The target was a bacterial DUF4160 domain-containing protein: MPTISMFYGILILMFFRDNRQHHLPHIHVRYQGEEAAIAIEDGSILGGRIPPKQLKLVQAWIEIHKEALITNWELAVNGEEPFRIPPLQ

The starting antibody Fv, numbered sequentially along each chain, was: VH: EVQLVESGGGLVQPGGSLRLSCAASGFSRFMSTTHWVRQAPGKGLEWVAYILRRISKTSYADSVKGRFTISADTSKNTAYLQMNSLRAEDTAVYYCARNSDGTGPAFAYWGQGTLVTVSS VL: DIQMTQSPSSLSASVGDRVTITCRASQSIGDNLAWYQQKPGKAPKLLIYSADDLNSGVPSRFSGSRSGTDFTLTISSLQPEDFATYYCQQSDKKPWTFGQGTKVEIK

The predicted pose of the binder on its target:
Amino acid sequence: MPTISMFYGILILMFFRDNRQHHLPHIHVRYQGEEAAIAIEDGSILGGRIPPKQLKLVQAWIEIHKEALITNWELAVNGEEPFRIPPLQ
Amino acid sequence: EVQLVESGGGLVQPGGSLRLSCAASGFSRFMSTTHWVRQAPGKGLEWVAYILRRISKTSYADSVKGRFTISADTSKNTAYLQMNSLRAEDTAVYYCARNSDGTGPAFAYWGQGTLVTVSS
Amino acid sequence: DIQMTQSPSSLSASVGDRVTITCRASQSIGDNLAWYQQKPGKAPKLLIYSADDLNSGVPSRFSGSRSGTDFTLTISSLQPEDFATYYCQQSDKKPWTFGQGTKVEIK
Repeated sequence: MPTISMFYGILILMFFRDNRQHHLPHIHVRYQGEEAAIAIEDGSILGGRIPPKQLKLVQAWIEIHKEALITNWELAVNGEEPFRIPPLQ
Repeated sequence: EVQLVESGGGLVQPGGSLRLSCAASGFSRFMSTTHWVRQAPGKGLEWVAYILRRISKTSYADSVKGRFTISADTSKNTAYLQMNSLRAEDTAVYYCARNSDGTGPAFAYWGQGTLVTVSS
Repeated sequence: DIQMTQSPSSLSASVGDRVTITCRASQSIGDNLAWYQQKPGKAPKLLIYSADDLNSGVPSRFSGSRSGTDFTLTISSLQPEDFATYYCQQSDKKPWTFGQGTKVEIK
């Protein structure tokens, strides 16, 4: 399960698995034992949860890196390895 | 409305070259990947190549590697398949195809195809 | 390369019949399998993605299932417009490969 970024104790993962839970382009986010799937397009939660402060940080990071995230999603869908994206600073 | 239109097929001699085009319209900006899939007369489907135009990432089937080059023109939303050193076994209907946001790698969209005939 | 083996190669059936087509992957592909319908002179049409997810606009008489590396497309009650050739396709590892097709004909 590829990790594509990490910042402020938040782990960002992207993988395409054919598990049928979330078909929209998305990332997985882990924080202190909690996990959420978050849509790239609008930052909405597709499943799970993380605390509101961390969610806001992730949503800001998504907006900064949206083109890179879209590219990573297309790579993953086509069986390629996603690349690392700079952390939120 | 989503649409894919192939063009550029025709009759060509072995060793010749041909350039196919795939014009796309109505697609989400998330989906910039274009695939080529071919079907020899009376035969099944064979994946040929793809391009992810945003970063010009390409991949090819072994059967065409070194002979075919896929490219894209982002200003026209058009992908191209340059086919060189053509062989009789390259005779097929060539389709361009794309994924949808919601179907993962499955090809939700197909053009109507363009016929390439390689014969003496 | 991952080989996709379809069976049967062809079948004859009547309107209203239940039809099953199978596809076997040469190695594990998870749920990374699609089913396509193709009529003569036409492009393939996506029916099922992710092994058992019905594509938008596809009638509910079509369904897909998986058991290990064996995949099944089922048409619960065959209609006149369902006479076509059906292909499975794996998308787990490049090159993406298709089964050889199953032609469904009128009995």

Every structure and outcome here was computed, and none was measured.

The first step put alanine in place of VH Pro105, which rested against the target's Phe16 and Val77. The prediction classed the mutation as affinity-neutral, so the starting design remained the running best. Alanine lost Phe16 and only grazed Val77, suggesting that the proline's contacts were dispensable or offset by small adjustments elsewhere.

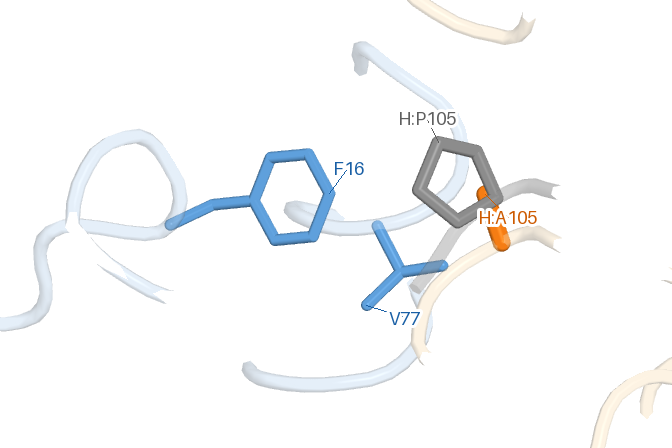
Alanine in place of VH Pro105 near target Phe16 and Val77, with the old side chain gray, the new one orange and target residues blue. In every panel, a dashed line is a polar contact in that particular model; the discussion ignores those that don't recur across predictions.

Next came glutamine in place of VL Lys94, which formed a salt bridge with target Glu80 and a hydrogen bond to the backbone of Asn78. As modeled, this left binding about the same, and lysine stayed. Glutamine hydrogen-bonded to both partners, so a neutral polar group apparently sufficed.

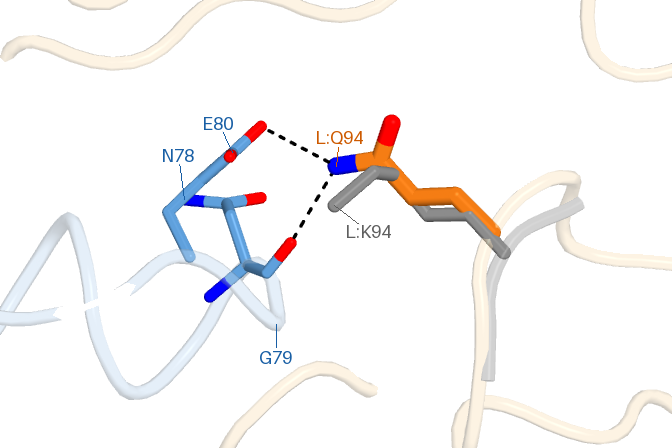
Glutamine in place of VL Lys94, beside target Asn78, Gly79 and Glu80.

The third step combined arginine in place of VH Met31, histidine in place of VH Ser32, arginine in place of VL Ser50 and leucine in place of VL Asp53. Both VH residues had hydrogen-bonded to target Glu74. VL Ser50 had skimmed target Arg20 and His23, while VL Asp53 bonded to both. Predicted binding came out level with the running best, and the set was dropped. VH Arg31 gained a salt bridge to Glu74 as VH Arg54 lost its own, VH His32 made no lasting contact, and both new VL residues leaned on Arg20. Gains and losses may have canceled.

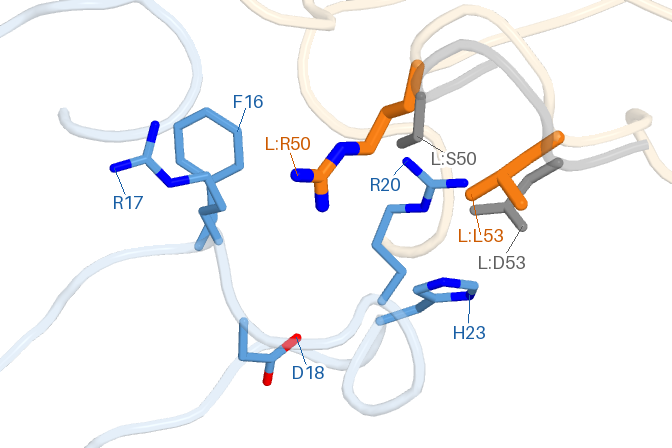
Arginine in place of VL Ser50 and leucine in place of VL Asp53, near target Arg20 and His23.

The fourth step put isoleucine in place of VH Leu52, tyrosine in place of VH Asn99 and leucine in place of VH Gly102. Leu52 had lain against target Glu74 and Leu75, while the other two only brushed Val77 and His23, respectively. Set against the running best, this variant was a stronger predicted binder and replaced it. Isoleucine kept the old contacts, tyrosine met target Val77 and hydrogen-bonded to Asn78, and leucine reached Leu24. Filling underused space plausibly helped, though no mutation was tested alone.

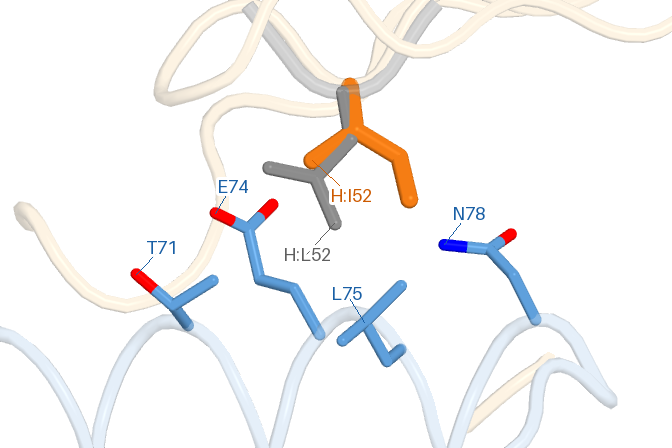
Isoleucine in place of VH Leu52, among target Thr71, Glu74, Leu75 and Asn78.

Alanine then went in place of VL Asn32, which lightly touched target Phe16 and Arg17. The mutation was computed to be neutral for binding and was not kept. Alanine retained only a glancing contact with Arg17, suggesting that the amide had contributed little.

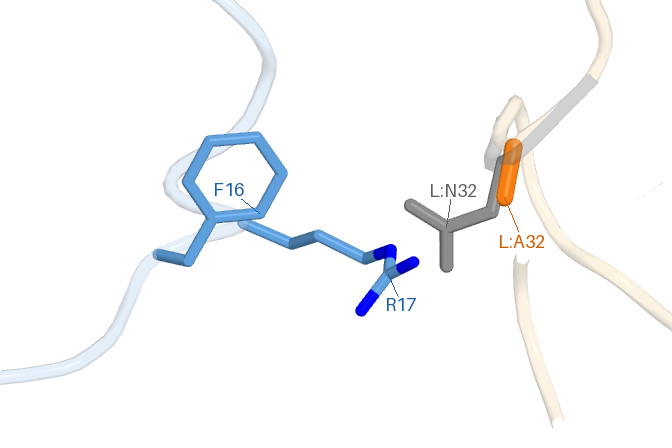
Alanine in place of VL Asn32, beside target Phe16 and Arg17.

The sixth step tried valine in place of VH Asp101, which sat against target Pro25. With valine, the binder was predicted to hold about as tightly, and the running best stood. Valine also sat against Pro25, a contact that seemed not to need a charge.

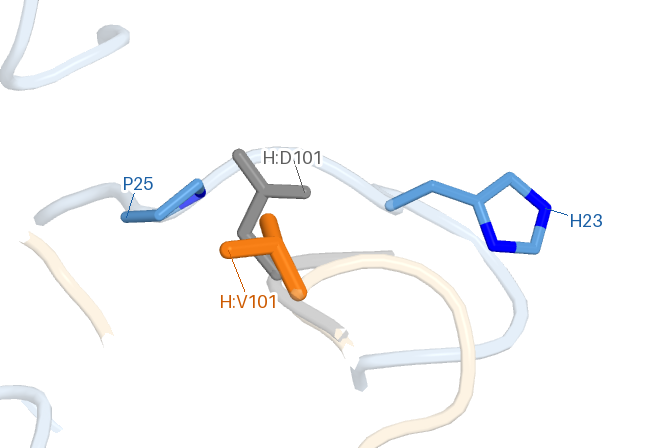
Valine in place of VH Asp101, near target His23 and Pro25.

Next was tyrosine in place of VH Ile52, which contacted target Glu74 and Leu75. The prediction marked this as affinity-reducing, so isoleucine stayed. Tyrosine kept those contacts and added Thr71, but VH Arg29, Ser32 and His35 lost polar links to target Glu41, Glu74 and Asn78, respectively. The ring may have been too bulky for a site that accommodated leucine and isoleucine.

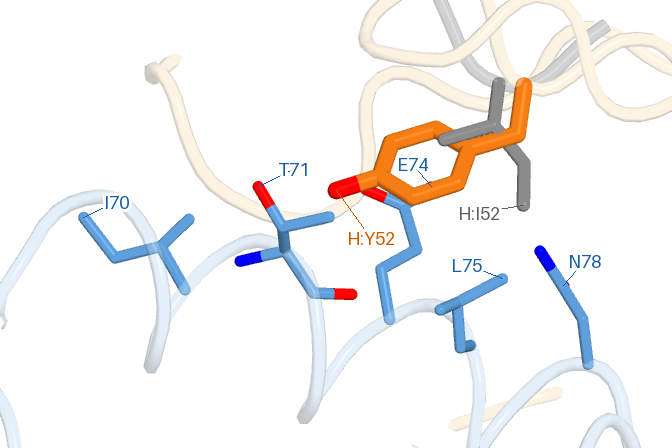
Tyrosine in place of VH Ile52, near target Thr71, Glu74 and Leu75.

The eighth step put arginine in place of VH Tyr50, serine in place of VH Arg54 and threonine in place of VH Ile55. On the target, the tyrosine had engaged Asn78 and Glu80, the arginine had salt-bridged Glu67 and Glu74, and the isoleucine had covered Thr71 and Leu75. The modeled combination appeared to impair binding and was discarded. VH Arg50 paired with Glu80 and VH Ser54 hydrogen-bonded to Glu74, but the old salt bridges vanished and VH Thr55 held only Leu75. Shorter side chains along this acidic helix may have cost more than the new bonds repaid.

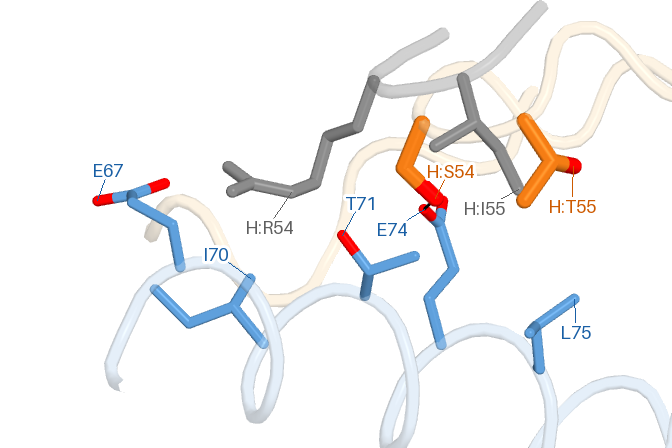
Serine in place of VH Arg54 and threonine in place of VH Ile55, along target Glu67, Thr71, Glu74 and Leu75.

The ninth step, all in VH, placed tyrosine at Arg29, serine at Tyr50, lysine at Arg54 and glutamate at Lys57. The arginines had together paired with target Glu41, Glu67 and Glu74, while the other two touched Glu80. Predicted binding showed a large loss relative to the running best, which was retained. No reliable pose emerged, so new contacts could not be read. Reducing positive charge opposite so many glutamates was a plausible cause.

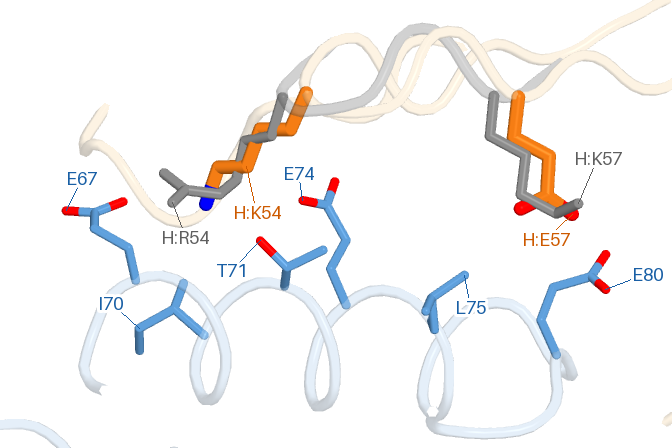
Lysine in place of VH Arg54 and glutamate in place of VH Lys57, with target Glu67, Glu74, Leu75 and Glu80.

The tenth step brought serine in place of VH Met31, methionine in place of VH Arg53, valine in place of VH Asp101 and glutamate in place of VL Asn55. Met31 had grazed target Trp73 and Glu74, Asp101 had touched target Pro25, and the others had no stable contact. Compared with the running best, the variant was a stronger computed binder and was carried forward. Serine grazed Glu74, valine kept Pro25, and the others remained uninvolved. VH Leu102 picked up target His23, but the contacts did not clearly explain the gain, and valine alone had been neutral.

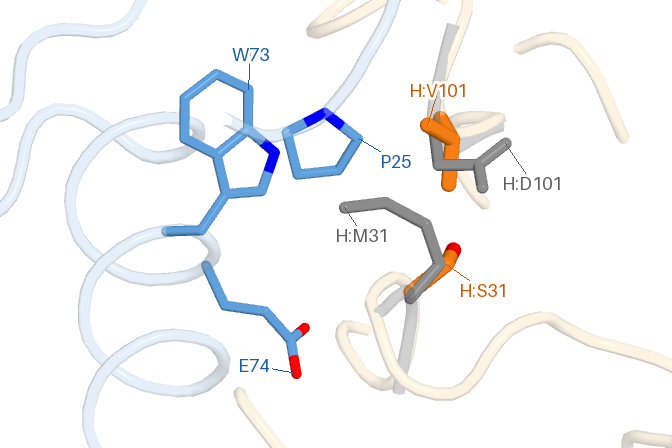
Valine in place of VH Asp101 and serine in place of VH Met31, with target Pro25, Trp73 and Glu74.

Glycine then went in place of VH Ser100, which had no persistent contact with the target. The mutation was predicted to be favorable for binding and joined the running best. Glycine made no contact either, but VH Leu102 gained target Leu24 and VL Asp53 bonded to His23, while VL Asn32 let go of Arg17. Extra backbone freedom may have helped the loop settle.

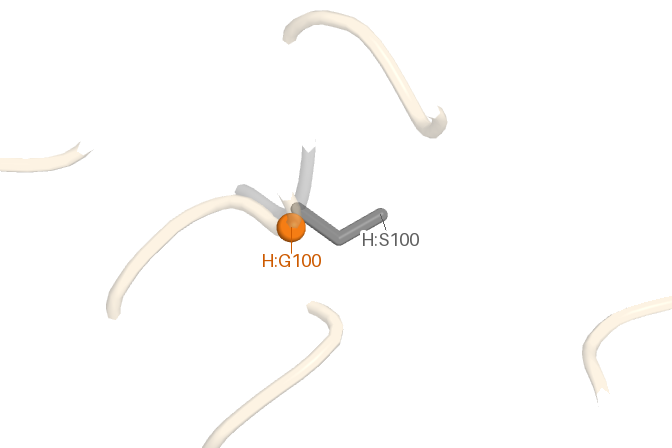
Glycine in place of VH Ser100, with no target residue near enough to draw.

The twelfth step combined methionine in place of VH Arg29, tyrosine in place of VH Ser32, leucine in place of VH Gly104 and glutamate in place of VL Trp96. In that order, the originals had salt-bridged target Glu67, hydrogen-bonded to Glu74, skimmed Phe16 and Val77, and pressed against Asn78. With these mutations, the binder was expected to hold less tightly, and none was kept. The pose shifted: leucine reached target Asn19, Glu74 and Val77, tyrosine met Ile70, and the other two disengaged. VH Phe30 also lost target Pro25, Ile40 and Glu41, which probably contributed.

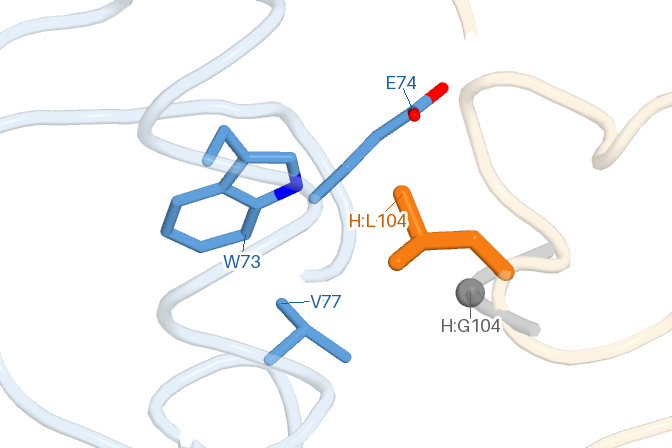
Leucine in place of VH Gly104 near target Trp73, Glu74 and Val77, with the old binder laid onto the new pose.

Next came valine in place of VH Phe30, whose ring nestled among target Pro25, Ile40, Glu41 and Ile70. The computed verdict was reduced affinity, and phenylalanine stayed. Valine kept only Ile70, apparently being too short to span the patch.

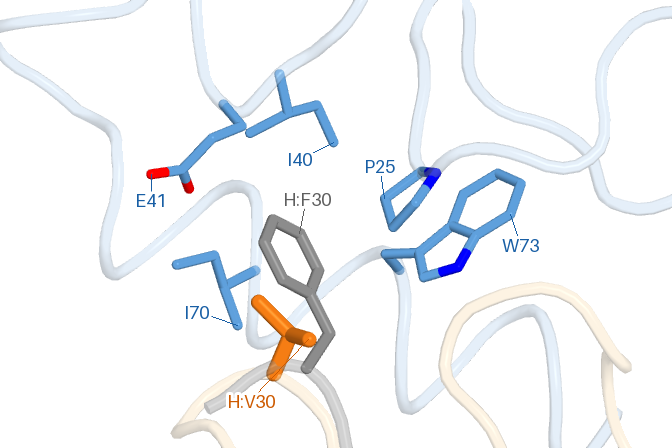
Valine in place of VH Phe30, among target Pro25, Ile40, Glu41, Ile70 and Trp73.

The fourteenth step put tryptophan in place of VL Asn32, at the fringe of target Phe16 and Arg17. In the model, binding appeared essentially unaffected, so asparagine remained. Tryptophan lay against Phe16, Arg17 and Arg20, yet did no better than alanine had, suggesting that size mattered little here.

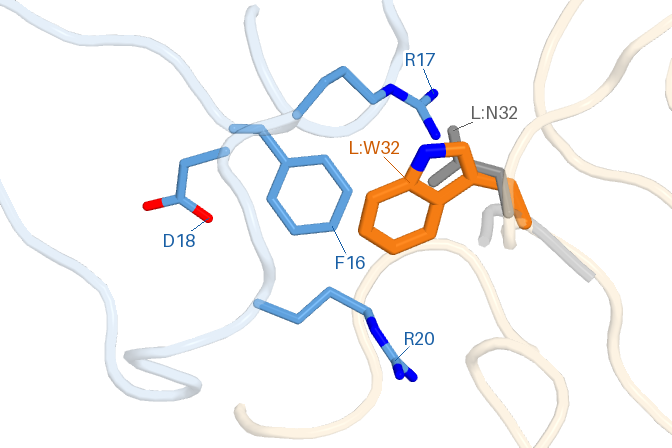
Tryptophan in place of VL Asn32, beside target Phe16, Arg17 and Arg20.

The fifteenth step tried phenylalanine in place of VH Ile55, tryptophan in place of VH Pro105, glutamine in place of VL Asp31 and threonine in place of VL Tyr49. Their target partners had been Thr71 and Leu75 for isoleucine, Phe16 and Val77 for proline, Arg20 for aspartate and, faintly, His23 for tyrosine. Predicted binding fell below that of the running best, and the set was dropped. Phenylalanine added target Phe83, and tryptophan added Pro25, Trp73 and the His23 backbone, but glutamine gave up the Arg20 salt bridge and threonine lost touch. Crowding or the missing charge pair may have outweighed the added contact.

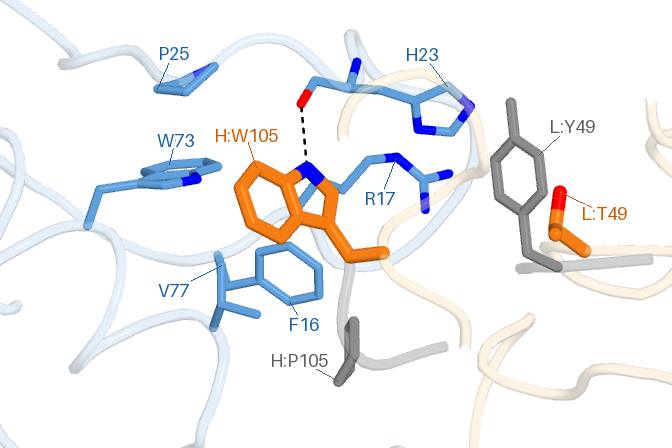
Tryptophan in place of VH Pro105 and threonine in place of VL Tyr49, with target Phe16, His23, Pro25, Trp73 and Val77.

The overall best came from the eleventh step and was predicted to bind far better than the start. It carried VH Ser31, Ile52, Met53, Tyr99, Gly100, Val101 and Leu102, plus VL Glu55: VH: EVQLVESGGGLVQPGGSLRLSCAASGFSRFSSTTHWVRQAPGKGLEWVAYIIMRISKTSYADSVKGRFTISADTSKNTAYLQMNSLRAEDTAVYYCARYGVLTGPAFAYWGQGTLVTVSS VL: DIQMTQSPSSLSASVGDRVTITCRASQSIGDNLAWYQQKPGKAPKLLIYSADDLESGVPSRFSGSRSGTDFTLTISSLQPEDFATYYCQQSDKKPWTFGQGTKVEIK

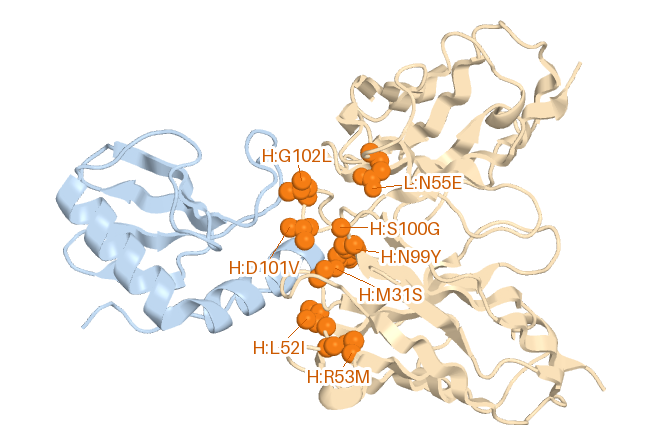
The final complex, with the target pale blue, the binder pale orange and side chains that differ from the start as orange spheres.

The predictions favored a binder that gripped the target's helix from Glu67 to Asn78, mainly through VH. That meant an aromatic ring at VH 30, aliphatic side chains at VH 52 and 55, positive charges at VH 29, 54 and 57 facing glutamates, and small hydrogen-bonding residues at VH 32 and 33 for Glu74. VH Tyr50, VH Tyr99 and VL Trp96 surrounded target Asn78, glycine suited VH 100, and VH Leu102 and VL Asp31 engaged the target loop from Arg20 to Leu24. Many of these preferences rested on contacts or grouped mutations alone. The clearest things to avoid were shrinking VH Phe30, putting a bulky ring at VH 52, and combinations that stripped away charge pairs. Added contact by itself did not ensure better predicted binding.